Antibody Fv variants against a SiaC family protein

The target was a SiaC family regulatory phosphoprotein domain-containing protein from Gammaproteobacteria: MDERLYIPATPDTPEVDFHFAQRHLSLRGESYPESAVHFYHDILQRTRAFLQGLKEDRVRVTIELKYFNSSSTKMLFNLVECLNQATADGNHILLEWLHDPEDDTLLEFGQELAEDFPDLDLRLIPTQSA

The starting Fv, numbered sequentially along each chain, was: VH: EVQLVQSGAEVKKPGESLKISCKGSGYTGIFIGYGWVRQMPGKGLEWMGMINRFFGDTYYSEKFKVQVTISADKSISTAYLQWSSLKASDTAMYYCARLSLDHSGAIEYWGQGTLVTVSS VL: DIVMTQTPLSLSVTPGQPASISCRSSQSLVDELGFNSLHWYLQKPGQSPQLLIYEASNRFSGVPDRFSGSGSGTDFTLKISRVEAEDVGVYYCMQYSVEHLTFGQGTKVEIK

Predicted complex (target, then binder):
């Protein structure tokens, strides 16, 4: 299993920086790829494999997106669903959901994820806190 | 409980414009957005398109891409289906649909339907 | 586009007897997490459609256990173990492939 999955940001896709050995996964930028399924396929498969191999471990996940289209919405939900399953399997997954306090859309999506996955340690973090 | 309440039946003439609505209410899980389904008299269900409720991006089936406009007003949880110029062939039942995010796009909730009749 | 083909298009059943409806897709419906994005609906006469089965095999809340779904990939089946009078109507399969959604042609179920 590779220790790191790194995909540089493009104008249409986020930076993916998944440090599996360090247990820190980050996704930053904007997400409206031409094919969300194609862009996220490897990301989801490798993340799922990593999480399934954990035994009472701790993982930090940081998501800082400014925008995502409808097809990316499903892929992001699938990622969070993997994190929730890892939590149910006995791990501590900390999901940091960063949001611009002046943009209600990202906050609203994060709030609804927290409601849908009440056992997941999801924290809504404003990006301009003092 | 989740409800999708559509605007009432319409009787129109060819060339007229029309905007029908679908208002959502009640307890809800996370969902993608609102879609529209056409059913012509005696025919099956046809997917028309959808609007994502977060960022408002729209997706149309190729058949309907130029025929209609799908929009929403997030502040009142209402989706719209709109024609600029109706044709007799637009006579049909139109259902709104709420697409589940956590159940792979399943339509858990449907509106009651809006019958649109276009005749001279 | 993904084509959804239902068979049969019409089915006449004696009450209390089983019924089986097939749905075939032109492409695999398995997503990245292994779920089949294939759903079944019933439209009773004069009513809106209602969800019966989601993700190929899961009964939606309130759906009787005489309804069951099975299959994966491209071939799916809806079964009714004992058809009742209230089960008449048109059954549709539907696929969701994130950016595209397609219904099957429908299967009309009637009582003999």
């Amino acid at each position: 299993m590779d220790e790191r999955l790194y995909i540089p940001a493009t104008p249409d896709t986020p930076e993916v920086d998944f440090h599996f050995a360090q247990r820190h996964l980050s996704l930053r930028g904007e997400s409206y790829p031409e094919s969300a399924v194609h862009f996220y396929h490897d990301i989801l498969q490798r993340t799922r494999a990593f999480l399934q191999g954990l035994k009472e471990d701790r993982v930090r996940v940081t998501i800082e997106l400014k925008y995502f289209n409808s097809s990316s919405t499903k892929m992001l939900f699938n990622l969070v669903e993997c994190l929730n399953q890892a939590t149910a399997d006995g791990n501590h997954i900390l999901l940091e959901w960063l949001h611009d306090p002046e943009d209600d859309t990202l906050l609203e999506f994060g709030q609804e994820l927290a409601e849908d996955f009440p056992d997941l340690d999801l924290r809504l973090i404003p990006t301009q806190s003092a | 409980e989740v409800q999708l309440v559509q605007s009432g039946a319409e009787v129109k003439k060819p060339g007229e414009s029309l905007k029908i609505s679908c208002k959502g209410s009640g307890y809800t899980g996370i969902f993608i957005g609102y879609g529209w389904v056409r059913q012509m008299p005696g025919k099956g269900l046809e997917w028309m398109g959808m609007i994502n409720r977060f960022f408002g991006d729209t997706y149309y089936s190729e058949k309907f891409k130029v025929q209609v406009t799908i929009s929403a007003d997030k502040s009142i949880s209402t989706a719209y289906l709109q024609w600029s110029s109706l044709k007799a062939s637009d006579t049909a039942m139109y259902y709104c649909a709420r697409l589940s995010l956590d159940h792979s796009g399943a339509i858990e909730y449907w509106g009651q339907g809006t019958l649109v009749t276009v005749s001279s | 586009d993904i084509v959804m083909t239902q068979t049969p298009l019409s089915l006449s059943v004696t009450p209390g007897q089983p019924a089986s409806i097939s749905c075939r897709s032109s492409q695999s419906l398995v997503d990245e997490l292994g779920f089949n994005s294939l759903h079944w609906y019933l439209q009773k006469p004069g009513q809106s459609p209602q969800l019966l089965i989601y993700e190929a095999s899961n009964r939606f809340s309130g759906v009787p256990d005489r309804f069951s779904g099975s299959g994966s990939g491209t071939d799916f089946t809806l079964k009714i173990s004992r058809v009742e009078a209230e089960d008449v109507g048109v059954y549709y399969c539907m696929q969701y492939s994130v950016e595209h959604l397609t219904f099957g042609q429908g299967t009309k179920v009637e009582i003999k």

Every structure and binding outcome here is a computed prediction, and none has been checked by experiment.

The first mutant, H:Met50Thr in CDR-H2, was predicted to bind about as well as the start (H: and L: mark the antibody's heavy and light chains, and target residues have no prefix). The methionine had only grazed Ser70, and the threonine made no lasting contact. Nearby, H:Asp57 picked up Asn69 and L:Glu32 hydrogen-bonded to Asn78, while L:Glu99 stopped packing against Ser71. The start remained the template, the best design so far and the basis for the next mutant.

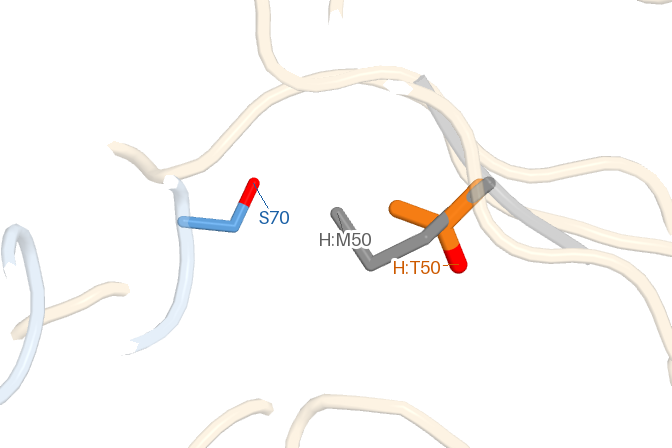
H:Met50Thr beside Ser70, with the old side chain in gray, the new one in orange and the target in blue. Here and below, any dashes link polar atoms that lie close in one sampled model; the text goes by what most predictions agree on, which may be fewer bonds.

H:Arg53Met + L:His100Pro was predicted to diminish binding severely. In CDR-H2, the arginine had formed salt bridges with Glu108 and Glu112, a helical turn apart, whereas the CDR-L3 histidine had no regular partner on the target. The mutant could not be placed reliably. Loss of the charge pairing was a plausible cause, but the proline might also have distorted its loop.

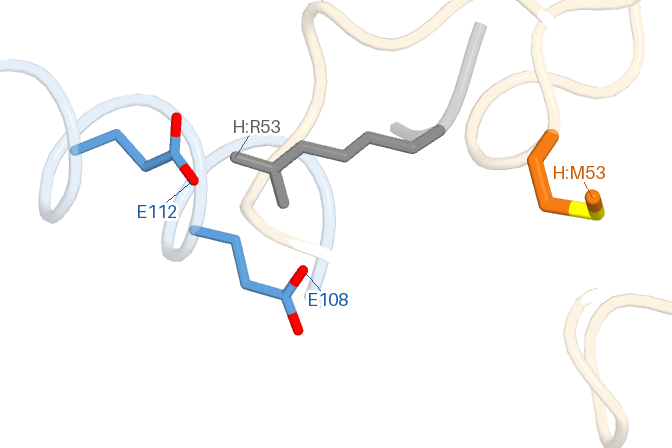
H:Arg53Met with Glu108 and Glu112.

With H:Phe55Gln + L:Glu32Tyr, the Fv was far less likely to bind, by the model. The CDR-H2 phenylalanine had rested against Tyr67, Phe68, Thr105 and Leu106. The CDR-L1 glutamate had lain along His41, Leu44 and Met75, with a backbone hydrogen bond to Gln45. Two separate patches were altered at once, and no trustworthy complex emerged to show which mattered more.

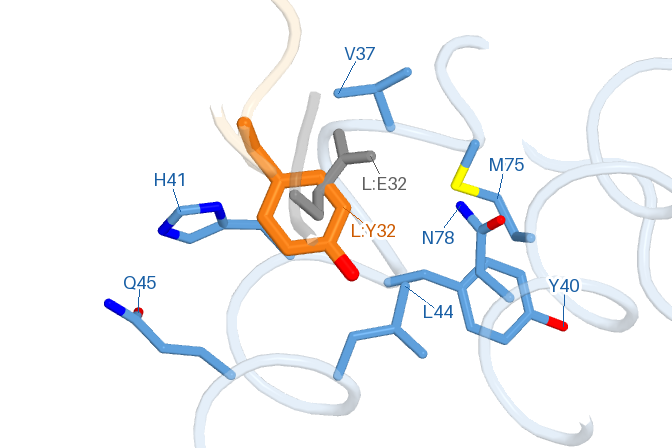
L:Glu32Tyr among His41, Leu44, Gln45, Met75 and Asn78.

H:Phe54Leu + H:Ser104Asp left predicted binding essentially unchanged. The leucine in CDR-H2 kept the ring's contacts with Thr105 and Phe109 and exchanged Glu112 for Phe68. In CDR-H3, the aspartate made a salt bridge with Lys74, which the serine had hardly reached. Against that, H:Ile30 lost its packing with Asp116 and L:Glu99 with Ser71, so gains and losses may have cancelled. Neither change was kept.

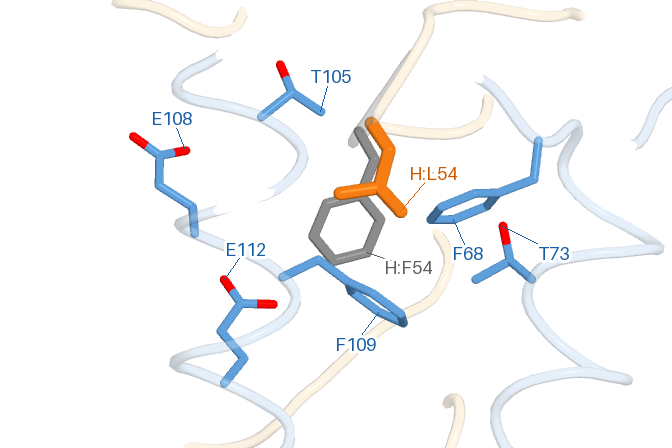
H:Phe54Leu near Phe68, Thr105, Phe109 and Glu112.

The pair H:Asp102Asn + L:Val98Met was predicted neither to stabilize nor to destabilize the complex appreciably. The asparagine in CDR-H3 stayed against Phe77 and removed a negative charge that had sat close to Asp116. The methionine in CDR-L3 extended the valine's contact with Ser71 to Val37 and Lys74. Both looked chemically reasonable, and the contacts did not explain the lack of benefit. The template stood.

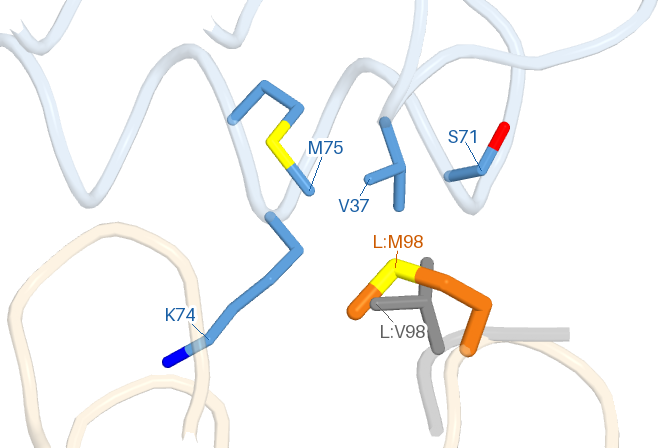
L:Val98Met with Val37, Ser71, Lys74 and Met75.

H:Asp57Ile + H:Leu101Tyr was predicted to bind far worse. The CDR-H2 aspartate had hydrogen-bonded to the backbone of Ser70, which an isoleucine side chain cannot do. The CDR-H3 leucine had nestled among Thr73, Lys74, Phe77 and Phe109, its backbone bonded to Lys74, and a tyrosine may have been too bulky there. Without a dependable structure of the mutant, both explanations remained conjecture.

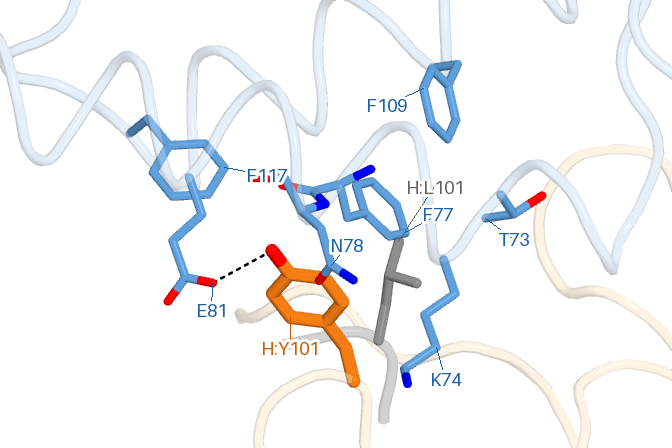
H:Leu101Tyr among Thr73, Lys74, Phe77 and Phe109.

H:Phe55Thr + H:Asp102Lys was predicted to boost binding. The threonine gave up the ring's broad contact and sat against just Phe68 and Asn69 in a target loop. The lysine preserved the packing with Phe77 while reversing the charge near Asp116. Elsewhere, L:Glu32 gained a hydrogen bond to Asn78, and H:Phe54 no longer packed against Thr105. Since neutral asparagine at H:102 had brought no gain in its own pairing, a positive charge may have been what helped, although the threonine could equally have contributed. This mutant became the template.

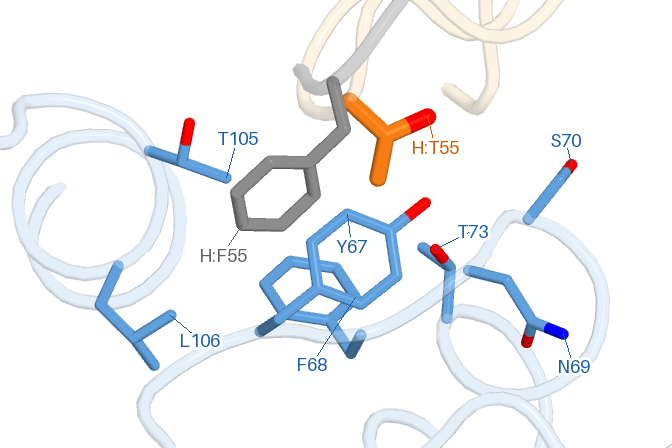
H:Phe55Thr with Tyr67, Phe68, Asn69, Thr105 and Leu106.

The adjacent changes H:Arg53Gln + H:Phe54Ser were predicted to destabilize the complex greatly. In the template, the arginine paired with Glu112, and the phenylalanine leaned on Phe109 and Glu112 while its backbone bonded to Thr105. No convincing binding mode was found for the mutant, probably because CDR-H2 had lost both a charge and a hydrophobic surface facing the same helix.

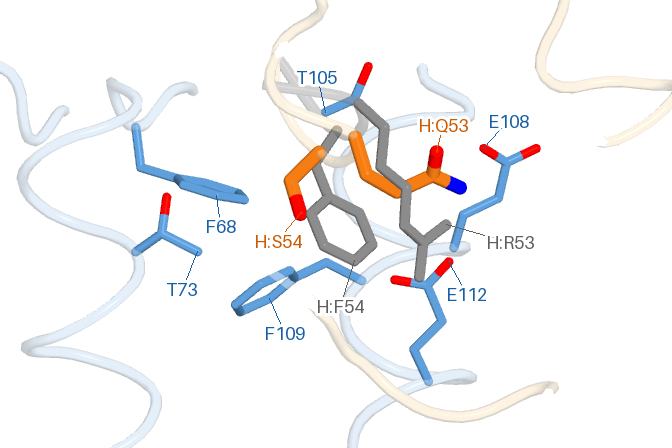
H:Arg53Gln + H:Phe54Ser opposite Thr105, Glu108, Phe109 and Glu112.

On its own, L:Glu32Ser made the Fv more likely to bind, by the model. The glutamate had touched Leu44 and Met75 and bonded to Asn78. The serine instead hydrogen-bonded to His41 and tucked against His41 and Leu44, and the backbone of neighboring L:Leu33 regained a bond to Arg48. A short, neutral side chain may have let CDR-L1 settle without burying a charge against hydrophobic residues. The serine was carried forward.

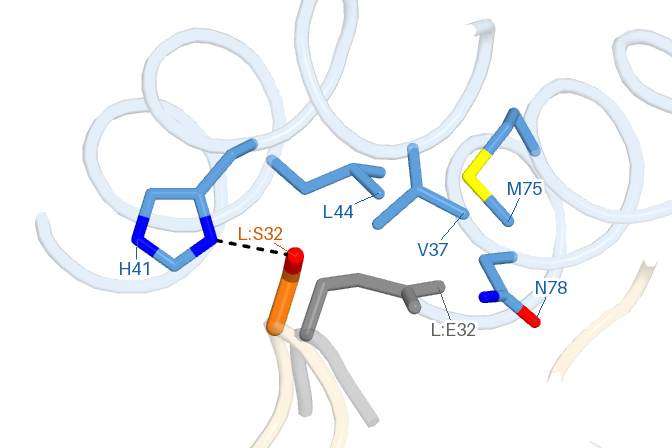
L:Glu32Ser beside His41, Leu44, Met75 and Asn78.

H:Leu101Ile was predicted to bind worse. The isoleucine met the same Thr73, Lys74 and Phe77 and retained the backbone bond to Lys74, so the local contacts explained little. The visible loss was the bond from H:Asp57 to the Ser70 backbone. Branching closer to the main chain may have shifted how the heavy chain sat.

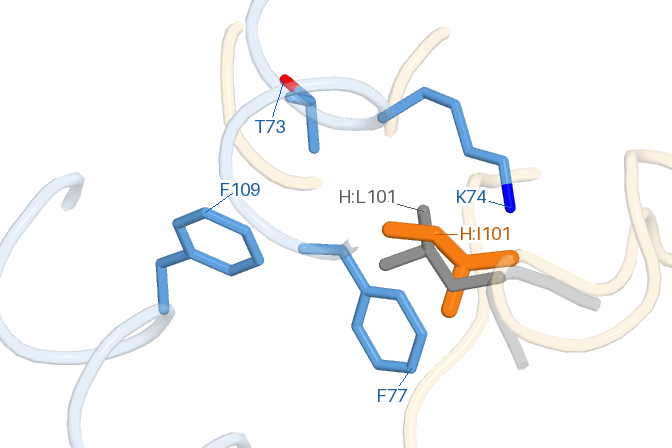
H:Leu101Ile with Thr73, Lys74, Phe77 and Phe109.

In CDR-H1, H:Gly29Lys + H:Ile30Asn was predicted to diminish binding sharply. The isoleucine had spanned Phe77, Phe109, Glu112, Leu113 and Asp116, with a backbone bond to Asp116, whereas the asparagine offered only a backbone bond to Glu112. The lysine reached Glu115, where the glycine had merely brushed Asp116. New contacts from H:Phe54 to Thr73 and from H:Tyr59 to the Ser70 backbone did not compensate. Uncovering the hydrophobic patch seemed the likeliest cause, though losing the flexible glycine could have added to it.

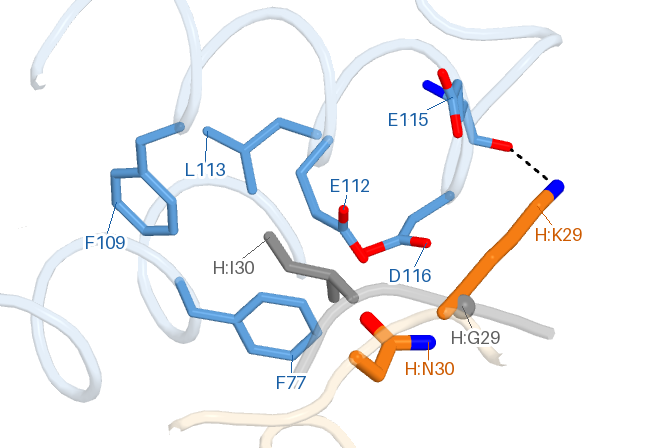
H:Gly29Lys + H:Ile30Asn near Phe77, Phe109, Glu112, Leu113, Glu115 and Asp116.

H:Arg53Ser + L:Leu33Phe was much less likely to bind, by the model, which could not settle on a reliable orientation. Serine could not replace the salt bridge to Glu112, and the rigid ring may have fitted poorly where the CDR-L1 leucine had lain among Leu44, Arg48, Asn78 and Cys82. All three mutants lacking H:Arg53 had now fared very badly, which suggested a role for its charge, although each carried a second change.

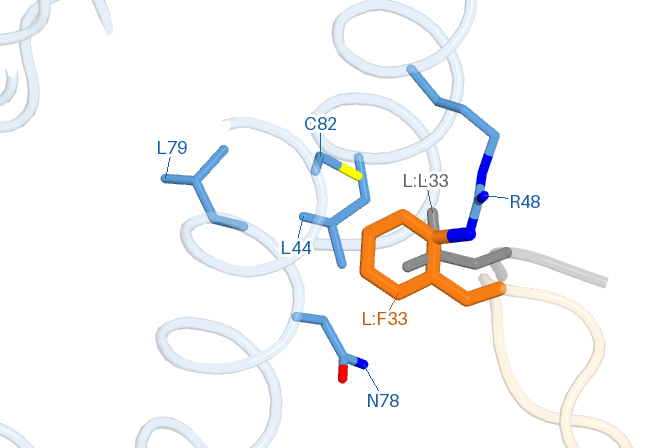
L:Leu33Phe among Leu44, Arg48, Asn78, Leu79 and Cys82.

H:Gly29Arg + H:Ile30Trp was predicted to destabilize the complex heavily, and yielded no credible structure. Tryptophan is hydrophobic but far larger than the isoleucine that had fitted against Phe77, Phe109 and Leu113, so shape may have mattered as well as hydrophobicity. However, H:Gly29 had again been replaced by a long basic residue, and the two effects could not be separated.

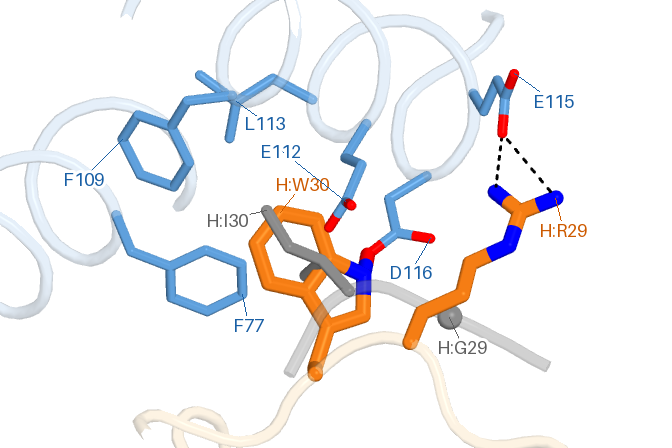
H:Gly29Arg + H:Ile30Trp with Phe77, Phe109, Leu113, Glu115 and Asp116.

H:Ile32Leu + H:Tyr59Ser was predicted to bind better. Neither original residue had a persistent target contact in the template. The new leucine in CDR-H1 reached Thr73, while the serine in CDR-H2 remained unengaged. Further away, H:Tyr27 hydrogen-bonded to Glu112, L:Val98 met Met75, and L:Glu99 bonded to the backbone of Ala36. Gains across both chains suggested a small reseating of the Fv, which either change might have allowed. Both entered the template.

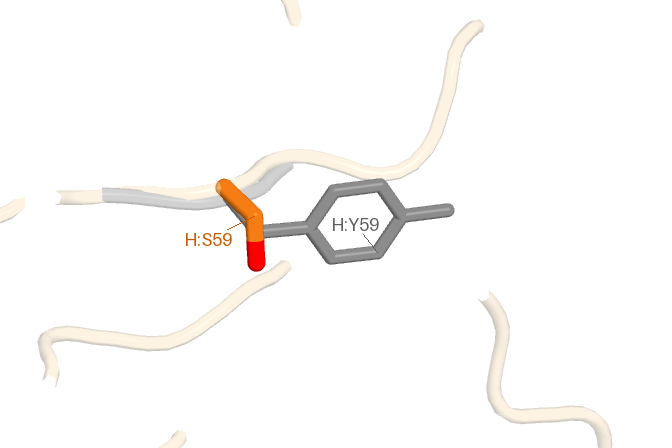
H:Tyr59Ser, with no target residue near enough to be drawn.

The combination H:Ser104Met + L:Val98Tyr was predicted to diminish binding. The methionine lay against Lys74, which the serine had only skimmed. The tyrosine kept the valine's contacts with Val37, Lys74 and Met75 but lost Ser71, and the adjacent L:Glu99 let go of Ala36. Although H:Arg53 gained a salt bridge to Glu108, the large ring may have displaced CDR-L3 enough to outweigh it. A cost from the methionine could not be excluded.

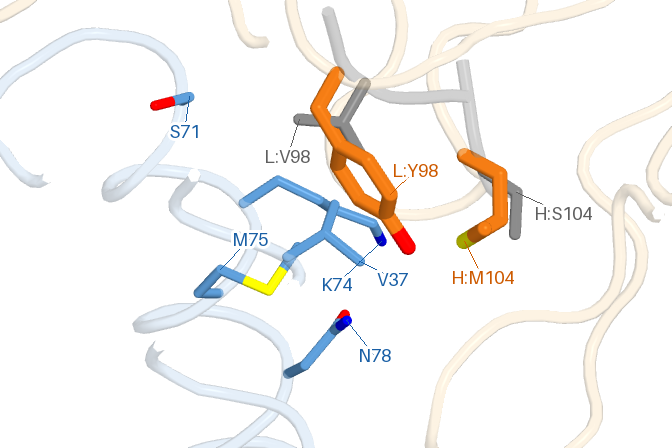
H:Ser104Met + L:Val98Tyr near Val37, Ser71, Lys74 and Met75.

L:Ser32Gly + L:Leu33Phe left the Fv less likely to bind, by the model. Glycine held His41 through its backbone but lacked the serine's packing. The phenylalanine touched only Leu44, giving up the leucine's contacts with Arg48, Asn78 and Cys82. The links from H:Tyr27 to Glu112, L:Val98 to Met75 and L:Glu99 to Ala36 also disappeared, as though a looser CDR-L1 had unsettled the wider interface.

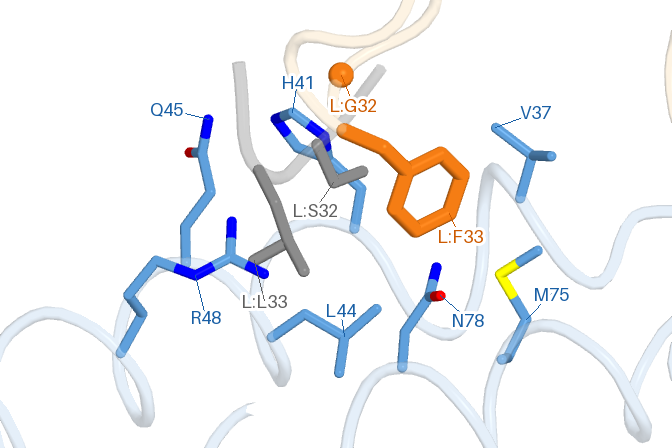
L:Ser32Gly + L:Leu33Phe with His41, Leu44, Arg48 and Asn78.

L:Ser32Tyr was predicted to destabilize the complex. The tyrosine made wider contact than the serine, covering His41, Leu44 and Met75, with a hydrogen bond to Asn78 and a backbone bond to Gln45. Yet the hydrogen bond to His41 was gone, and L:Leu33 came away from Cys82. The pattern resembled that of the earlier glutamate, supporting the inference that a small polar residue suited this site better than a long one.

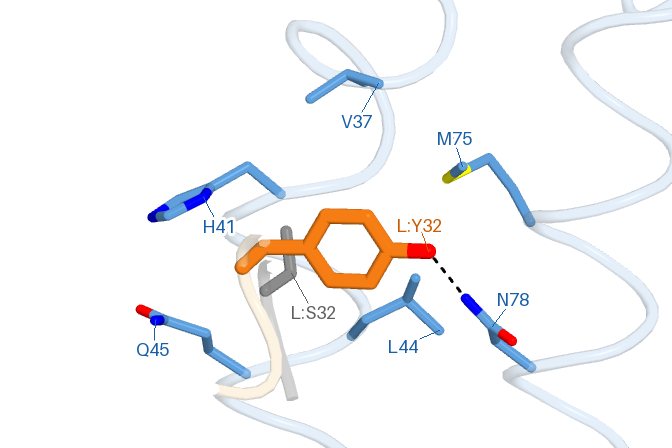
L:Ser32Tyr beside His41, Leu44, Gln45, Met75 and Asn78.

The best design overall carried H:Ile32Leu + H:Phe55Thr + H:Tyr59Ser + H:Asp102Lys + L:Glu32Ser and was predicted to bind far better than the start. Its interface was modelled with confidence and included a salt bridge from H:Lys102 to Asp116.

Its sequence was: VH: EVQLVQSGAEVKKPGESLKISCKGSGYTGIFLGYGWVRQMPGKGLEWMGMINRFTGDTSYSEKFKVQVTISADKSISTAYLQWSSLKASDTAMYYCARLSLKHSGAIEYWGQGTLVTVSS VL: DIVMTQTPLSLSVTPGQPASISCRSSQSLVDSLGFNSLHWYLQKPGQSPQLLIYEASNRFSGVPDRFSGSGSGTDFTLKISRVEAEDVGVYYCMQYSVEHLTFGQGTKVEIK

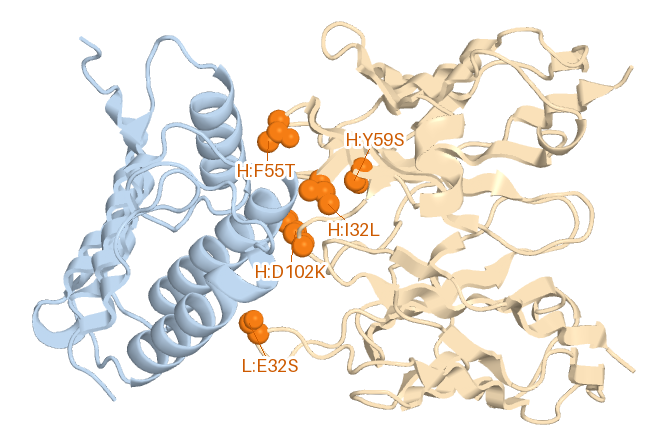
The whole final complex, with the target in pale blue, the Fv in pale orange and the side chains that differ from the start as orange spheres.

Taken together, the predictions favored a hydrophobic center with positive charges at its rim. H:Ile30, H:Phe54 and H:Leu101 covered the surface around Phe77, Phe109 and Leu113. Leucine was tolerated at H:54 in one pairing, but even isoleucine was a poorer fit at H:101. The target's acidic Glu108, Glu112 and Asp116 were met by framework H:Lys74, H:Arg53 and H:Lys102, respectively. Around Phe68 and Ser70, the favored design used compact polar residues, H:Asn52, H:Thr55 and H:Asp57, with H:Leu32 against Thr73 and a serine at H:59.

On the light chain, the model preferred a small hydrogen-bonding side chain at L:32 facing His41, leucine at L:33 between Leu44 and Cys82, and an aliphatic residue at L:98. It disfavored mutants that removed H:Arg53, replaced H:Gly29 and H:Ile30 together, or put aromatic rings at H:101, L:32, L:33 or L:98. Among these preferences, only those at L:32 and H:101 rested on single changes, and the rest were inferred from pairs or from the modelled contacts. Fit and complementary charge appeared to count for more in predicted binding than simply touching more of the target.